Client: A tryptophan on one of the target's helices catches my eye. The target is a KHA domain-containing protein from asterids, possibly just one domain of it, and the binder is a nanobody.

Target: MMAEKAYKRKCTVYPFHPWDRKDNTKHGVVLWVPHSIEALVESAVEHLKVSMDSFLFLTEDAAKILDVNMICDNQKLYLITESQ

Starting nanobody: QVQLQESGGGLVQAGGSLRLSCAASGRTSGIFTTGWFRKAPGKEREFVAAINRSGDETYYADSVKGRFAFSRDNAKNTVYLQMNSLKPEDTAVYYCVALMRYRSDSGRRELDLYWGQGTQVTVSS

Consultant: That is Trp19, which the nanobody surrounds with Thr33, Phe37, Phe47, Ala50, Tyr59 and Leu99. Every structure and binding outcome here is computed, with nothing measured. Numbering runs sequentially along each chain, without an antibody scheme. Substitutions are always in the nanobody, and each mutant is built on and compared with the current lead, initially the starting design.

Client: Arg109, in CDR3, forms salt bridges with the target's Asp53 and Glu82. What's the predicted verdict on Arg109 to Asp?

Consultant: No real change. The aspartate only grazes the target's Ser54, so those bridges appear dispensable.

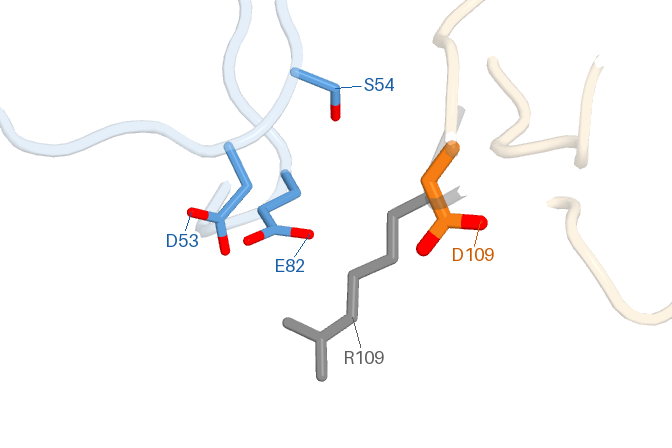
Arg109 to Asp near the target's Asp53, Ser54 and Glu82, with the old side chain gray, the new one orange and target residues blue. These views use one predicted model apiece and draw its polar contacts as dashes; the text goes by what most predictions agree on, which may be fewer bonds.

Client: Also in CDR3, Asp112 pairs with the target's Lys64, and Leu113 rests against its Leu58. Do Arg109 to Tyr, Asp112 to Ile and Leu113 to Ile together reduce predicted affinity?

Consultant: Yes, sharply. No reliable binding arrangement emerges. Losing the charge pair with Lys64 may matter, but the substitutions cannot be separated.

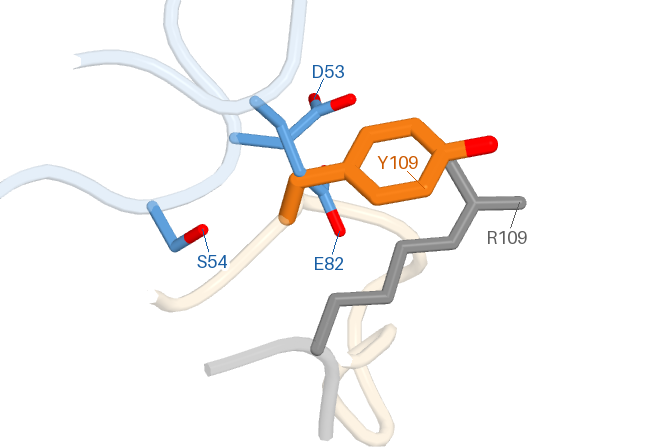
Arg109 to Tyr, overlaid on the earlier design's pose, with the target's Asp53, Ser54 and Glu82.

Client: Explain briefly how Arg109 to Gln, removing the charge facing the target's Asp53 and Glu82, changes modelled binding.

Consultant: It leaves binding about as is. Glutamine lies against Glu82 and hydrogen-bonds to it, so a neutral polar group seems sufficient.

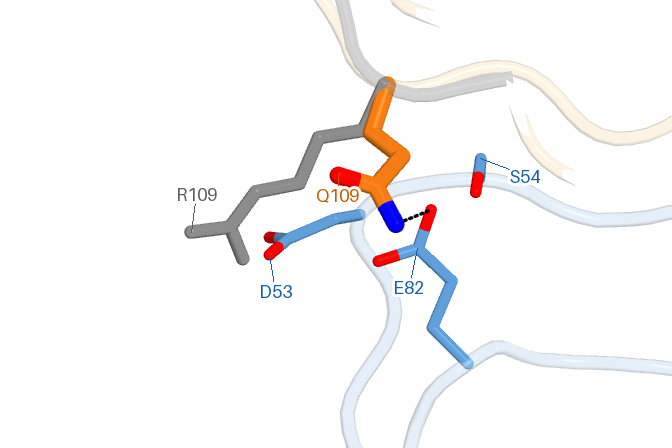
Arg109 to Gln beside the target's Asp53, Ser54 and Glu82.

Client: Between the salt-bridging Arg109 and Asp112, Glu110 just brushes the target's Ser54. Could Arg109 to Thr, Glu110 to Thr and Asp112 to Phe give a tighter hold?

Consultant: No, a looser hold is predicted, with the nanobody's placement uncertain. Since position 109 tolerates other residues, suspicion falls more on its neighbours, particularly the lost aspartate.

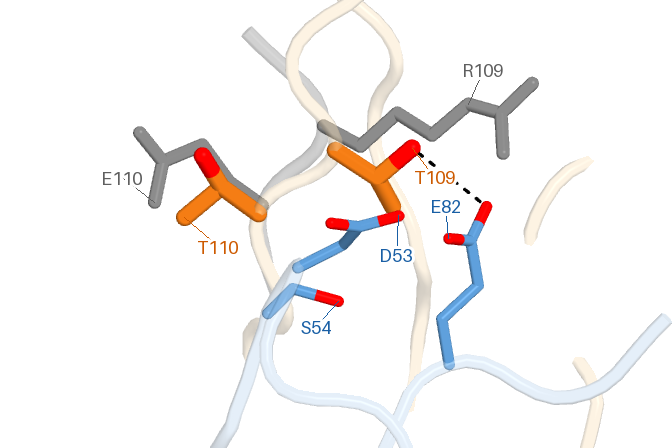
Arg109 to Thr and Glu110 to Thr, with the target's Asp53, Ser54 and Glu82.

Client: Would Arg109 to Gly, Asp112 to His and Leu113 to Asn, replacing the partners of the target's Asp53, Glu82, Lys64 and Leu58, be a gain or a loss?

Consultant: A large predicted loss, again without a dependable pose. Histidine offers Lys64 no negative charge, asparagine is a polar match for greasy Leu58, and glycine may loosen the loop. Any could contribute.

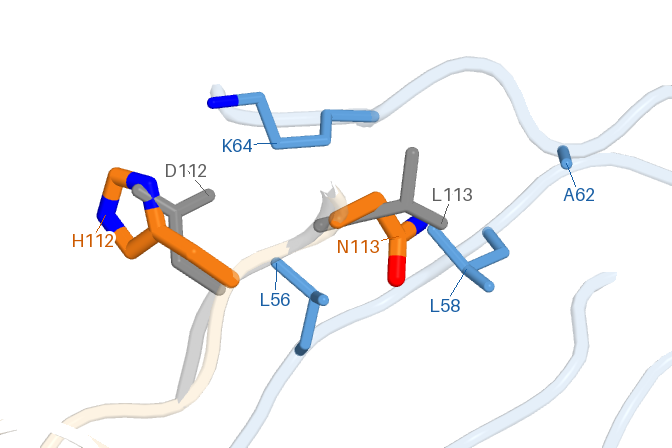
Leu113 to Asn and Asp112 to His, overlaid on the earlier pose, with the target's Leu56, Leu58, Ala62 and Lys64.

Client: Does Arg109 to Lys, still positive opposite the target's Asp53 and Glu82, favour binding or disfavour it?

Consultant: Neither, the prediction suggests. Lysine keeps only the Asp53 bridge. With negative, neutral and positive residues faring alike, charge here seems unimportant.

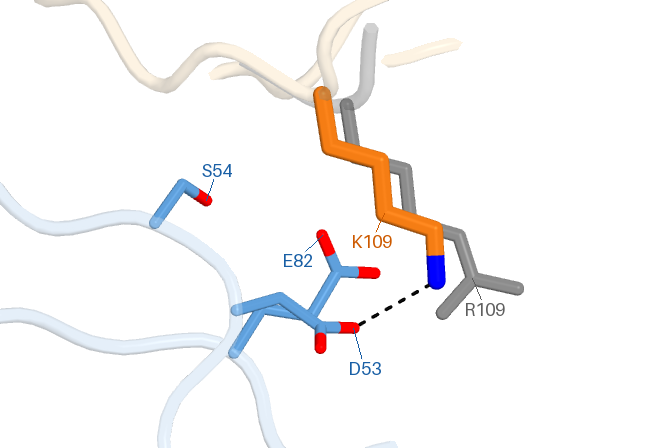
Arg109 to Lys near the target's Asp53, Ser54 and Glu82.

Client: In CDR2, Tyr59 lies against the target's Trp19 and Asp20. What's the verdict on Tyr59 to Phe?

Consultant: Essentially unchanged predicted binding. Phenylalanine keeps those contacts, which implies the hydroxyl adds little.

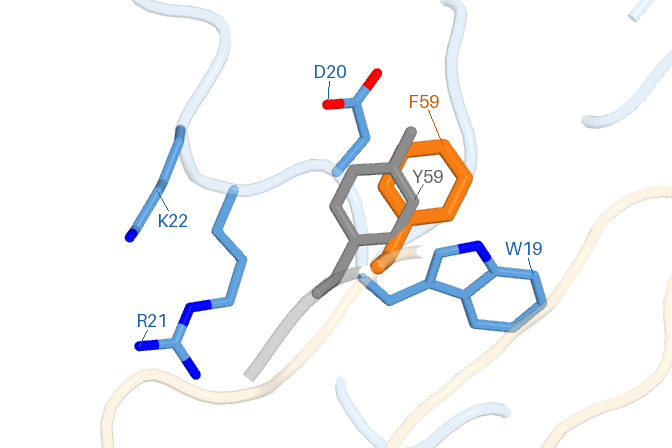
Tyr59 to Phe with the target's Trp19, Asp20, Arg21 and Lys22.

Client: Phe32, in CDR1, touches the target's Ile80, while Leu111, in CDR3, sits among its Ser54, Phe55, Ile80 and Thr81. Do Phe32 to Asp, Tyr59 to Asp and Leu111 to Val reduce affinity?

Consultant: Yes, predicted affinity falls. Asp32 merely skims the target's Gln84, Asp59 leaves Trp19 for Lys22, and Val111 meets Phe55, Leu56 and Glu82. The nanobody's Leu99 picks up Ile80 and its Arg101 bonds to the Thr81 backbone, but that probably cannot replace the lost aromatic packing.

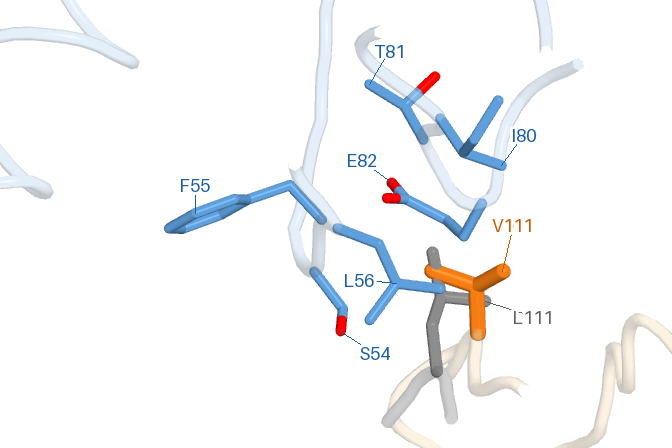
Leu111 to Val among the target's Ser54, Phe55, Leu56, Ile80, Thr81 and Glu82.

Client: Glu57, in CDR2, forms a salt bridge with the target's Lys22. How does Glu57 to Asp change binding?

Consultant: Modelled binding stays about level. The shorter acid makes no lasting contact, so this bridge seems to contribute little.

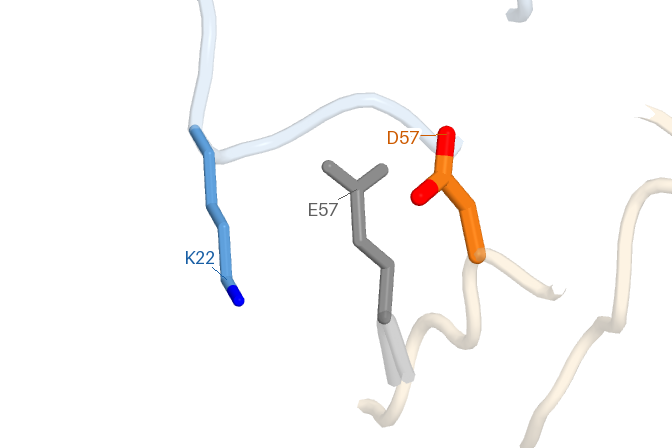
Glu57 to Asp near the target's Lys22.

Client: Could Phe32 to Leu, Glu110 to Asp and Leu111 to Ile, altering the contacts around the target's Ile80 and Ser54, tighten the hold?

Consultant: No, the predicted hold stays similar. Leu32 loses steady contact and Asp110 stays marginal, while Ile111 adds the target's Leu56 and Glu82. The nanobody's Leu99 reaches Ile80, and its Arg101 pairs with Glu82 as Arg109 loses its Asp53 bridge. Gains and losses may cancel.

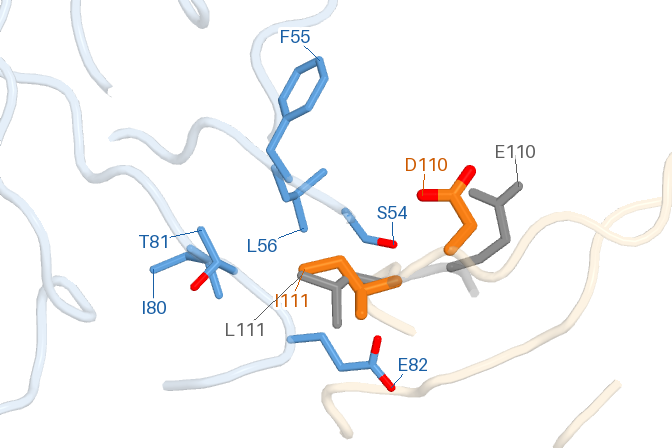
Leu111 to Ile and Glu110 to Asp, with the target's Ser54, Phe55, Leu56, Ile80, Thr81 and Glu82.

Client: Leu113 rests on the target's Leu58. Would Leu113 to Ile alone be a gain or a loss?

Consultant: A predicted gain, and this mutant becomes the current lead. Isoleucine touches both Leu56 and Leu58 on the target's strand. It is similarly hydrophobic but branches nearer the backbone, which probably fits this surface better. Its earlier appearance in a weaker mutant came alongside other substitutions.

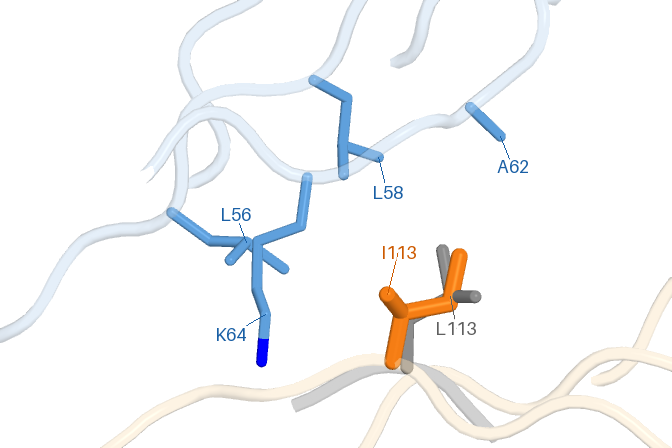
Leu113 to Ile with the target's Leu56, Leu58, Ala62 and Lys64.

Client: Tyr59 now touches the target's Trp19, Asp20 and Lys22, Leu111 keeps its neighbours, and Ile113 spans the leucines. Do Tyr59 to Asp, Leu111 to Arg and Ile113 to Val favour binding?

Consultant: They strongly disfavour it in the prediction. Asp59 leaves Trp19 for the target's Arg21, and Val113 trades Leu56 for Lys64. Arg111 hydrogen-bonds to Ser54 and pairs with Glu82, but such additions apparently cannot offset poorer packing elsewhere.

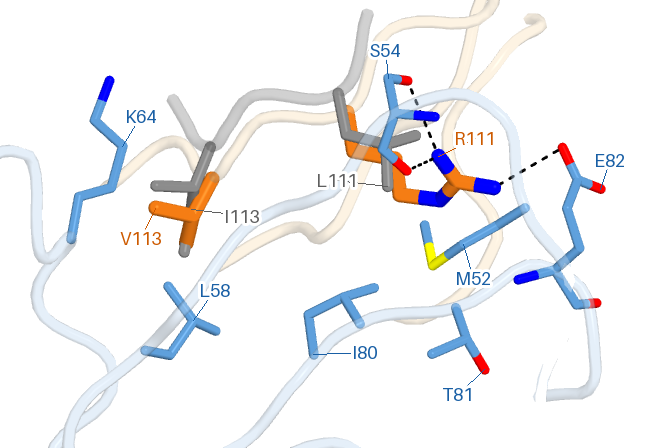
Leu111 to Arg and Ile113 to Val, with target residues including Ser54, Leu58, Lys64, Ile80 and Glu82.

Client: What's the verdict on Phe32 to Asn, Tyr59 to Leu and Leu111 to Glu, at positions touching the target's Ile80 and Trp19?

Consultant: Weaker predicted binding. Asn32 only brushes the target's Gln84, and Leu59 retains just Trp19. Glu111 hydrogen-bonds to Ser54 and still touches Ile80, but brings negative charge to an acidic region. That, or the missing rings, could be responsible.

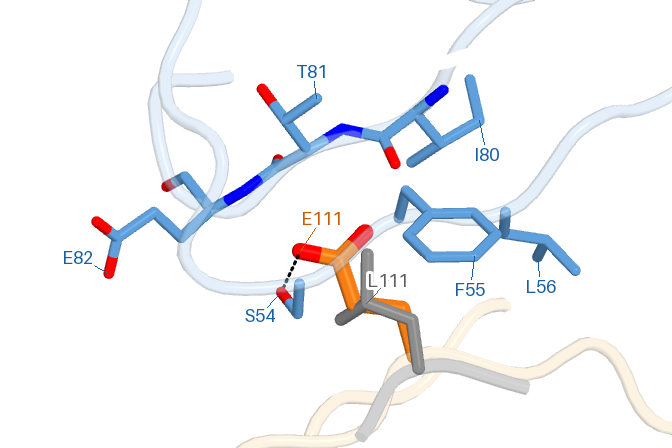
Leu111 to Glu among the target's Ser54, Phe55, Leu56, Ile80, Thr81 and Glu82.

Client: In CDR2, Ala50 sits against the target's Trp19, and Thr58 grazes its Lys22. Do Ala50 to Leu, Thr58 to Gln and Ile113 to Glu reduce affinity?

Consultant: Yes, predicted affinity drops steeply, and no trustworthy pose remains. Leucine may crowd Trp19, while glutamate would put a charge against the target's hydrophobic Leu56 and Leu58.

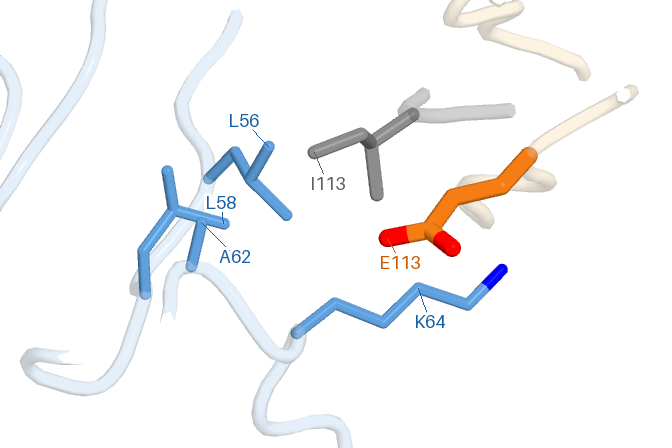
Ile113 to Glu with the target's Leu56, Leu58, Ala62 and Lys64.

Client: Leu99, in CDR3, flanks the target's Trp19, as does Tyr59, and Asp112 holds its Lys64. How do Tyr59 to Thr, Leu99 to Trp and Asp112 to Gly change binding?

Consultant: They severely erode predicted binding, leaving the docking unresolved. Plausibly, reshaping the tryptophan's surroundings while deleting a salt bridge disturbs too much at once.

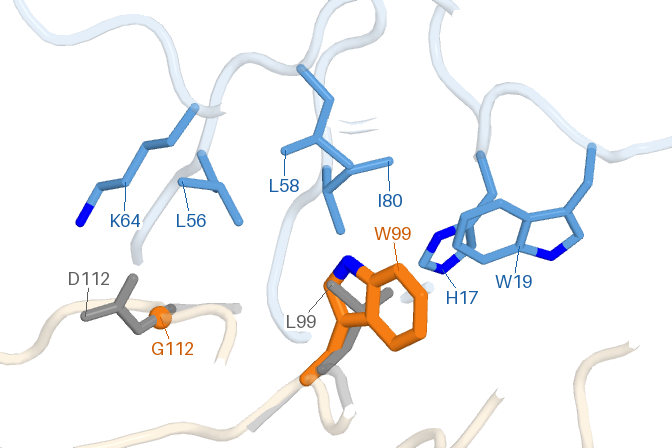
Leu99 to Trp and Asp112 to Gly, with the target's His17, Trp19, Leu56, Leu58, Lys64 and Ile80.

Client: In the current lead, Glu57 has no steady partner, Arg109 bridges the target's Asp53 and Glu82, and Leu111 contacts its Ser54, Phe55, Ile80 and Thr81. Could Glu57 to Lys, Arg109 to Gln and Leu111 to Lys tighten the hold?

Consultant: Yes, a tighter hold is predicted, and all three carry into the current lead. Lys57 stays unengaged and Gln109 rests on Asp53. Lys111 lies along the target's Leu56 and hydrogen-bonds to the Ile80 backbone, a role suited to its long hydrocarbon stem and amino tip. The nanobody's Arg101 now pairs with Asp53, and both it and Phe32 reach the target's Ser83. The rearrangement may explain the gain, but no substitution can take sole credit.

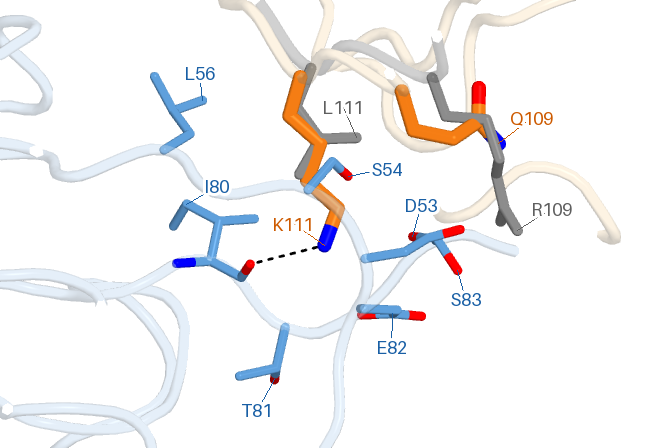
Leu111 to Lys and Arg109 to Gln, with target residues including Asp53, Leu56, Ile80, Glu82 and Ser83.

Client: Phe32 now contacts the target's Ile80, Glu82, Ser83 and Gln84, Tyr59 its Trp19 and Asp20, and Ile113 its Leu58. Would Phe32 to Tyr, Tyr59 to Asn and Ile113 to Val be a gain or a loss?

Consultant: A large predicted loss. Tyr32 makes only glancing contacts, Asn59 keeps Trp19 alone, and Val113 touches Leu58 and Lys64. The nanobody also loses Arg101's bridge to Asp53 and Lys111's backbone bond, suggesting that the changes unsettle the wider interface.

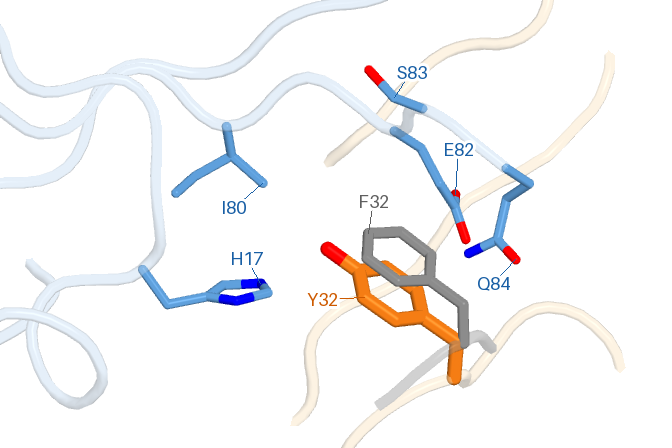
Phe32 to Tyr with the target's His17, Ile80, Glu82, Ser83 and Gln84.

Client: Do Phe32 to Trp, Leu99 to Ala and Gln109 to Ile favour binding or disfavour it? The old residues meet the target's C-terminal loop, Trp19 and Asp53, respectively.

Consultant: They heavily disfavour predicted binding, and no credible arrangement appears. Alanine could leave a gap beside Trp19, and the larger ring at 32 might not fit, though neither is examined alone.

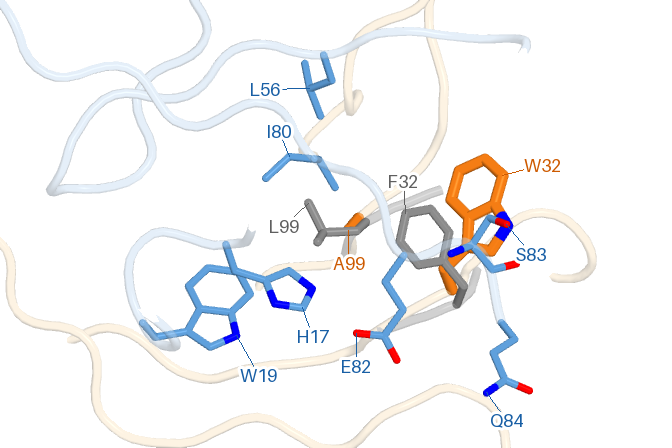
Phe32 to Trp and Leu99 to Ala, overlaid on the earlier pose, with target residues including Trp19, Ile80, Glu82 and Gln84.

Client: Which design comes out best overall?

Consultant: The one carrying Glu57 to Lys, Arg109 to Gln, Leu111 to Lys and Leu113 to Ile. It is predicted to bind far better than the start, with moderate confidence in its interface.

Final nanobody: QVQLQESGGGLVQAGGSLRLSCAASGRTSGIFTTGWFRKAPGKEREFVAAINRSGDKTYYADSVKGRFAFSRDNAKNTVYLQMNSLKPEDTAVYYCVALMRYRSDSGRQEKDIYWGQGTQVTVSS

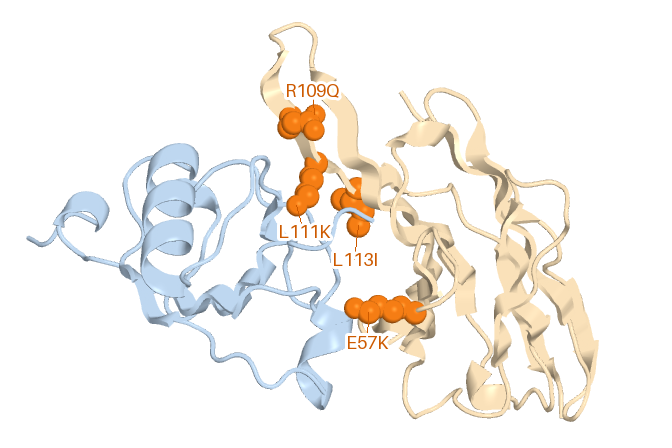
The final complex, with the target pale blue, the nanobody pale orange and side chains differing from the start as orange spheres.

Client: So what does this target want from a binder?

Consultant: The predictions favour a hydrophobic enclosure for its Trp19, built from the nanobody's Phe37, Phe47, small Ala50, Leu99 and an aromatic residue at 59. The framework also contributes, with Arg45 pairing with the target's Asp61 and Trp115 against its Ala62.

In CDR3, they favour isoleucine at 113 against the target's Leu58, the only substitution that helps on its own, and aspartate at 112 opposite its Lys64. Near the target's C-terminus, the best design combines Phe32, Arg101 and Lys111, the last supplying both packing and a backbone hydrogen bond. The original salt bridges at nanobody positions 57 and 109 look expendable.

The predictions argue against replacing Asp112, putting polar residues or valine at 113, losing the ring at 59, and resizing residues 50 or 99. Those warnings all come from combined substitutions, so each remains an inference.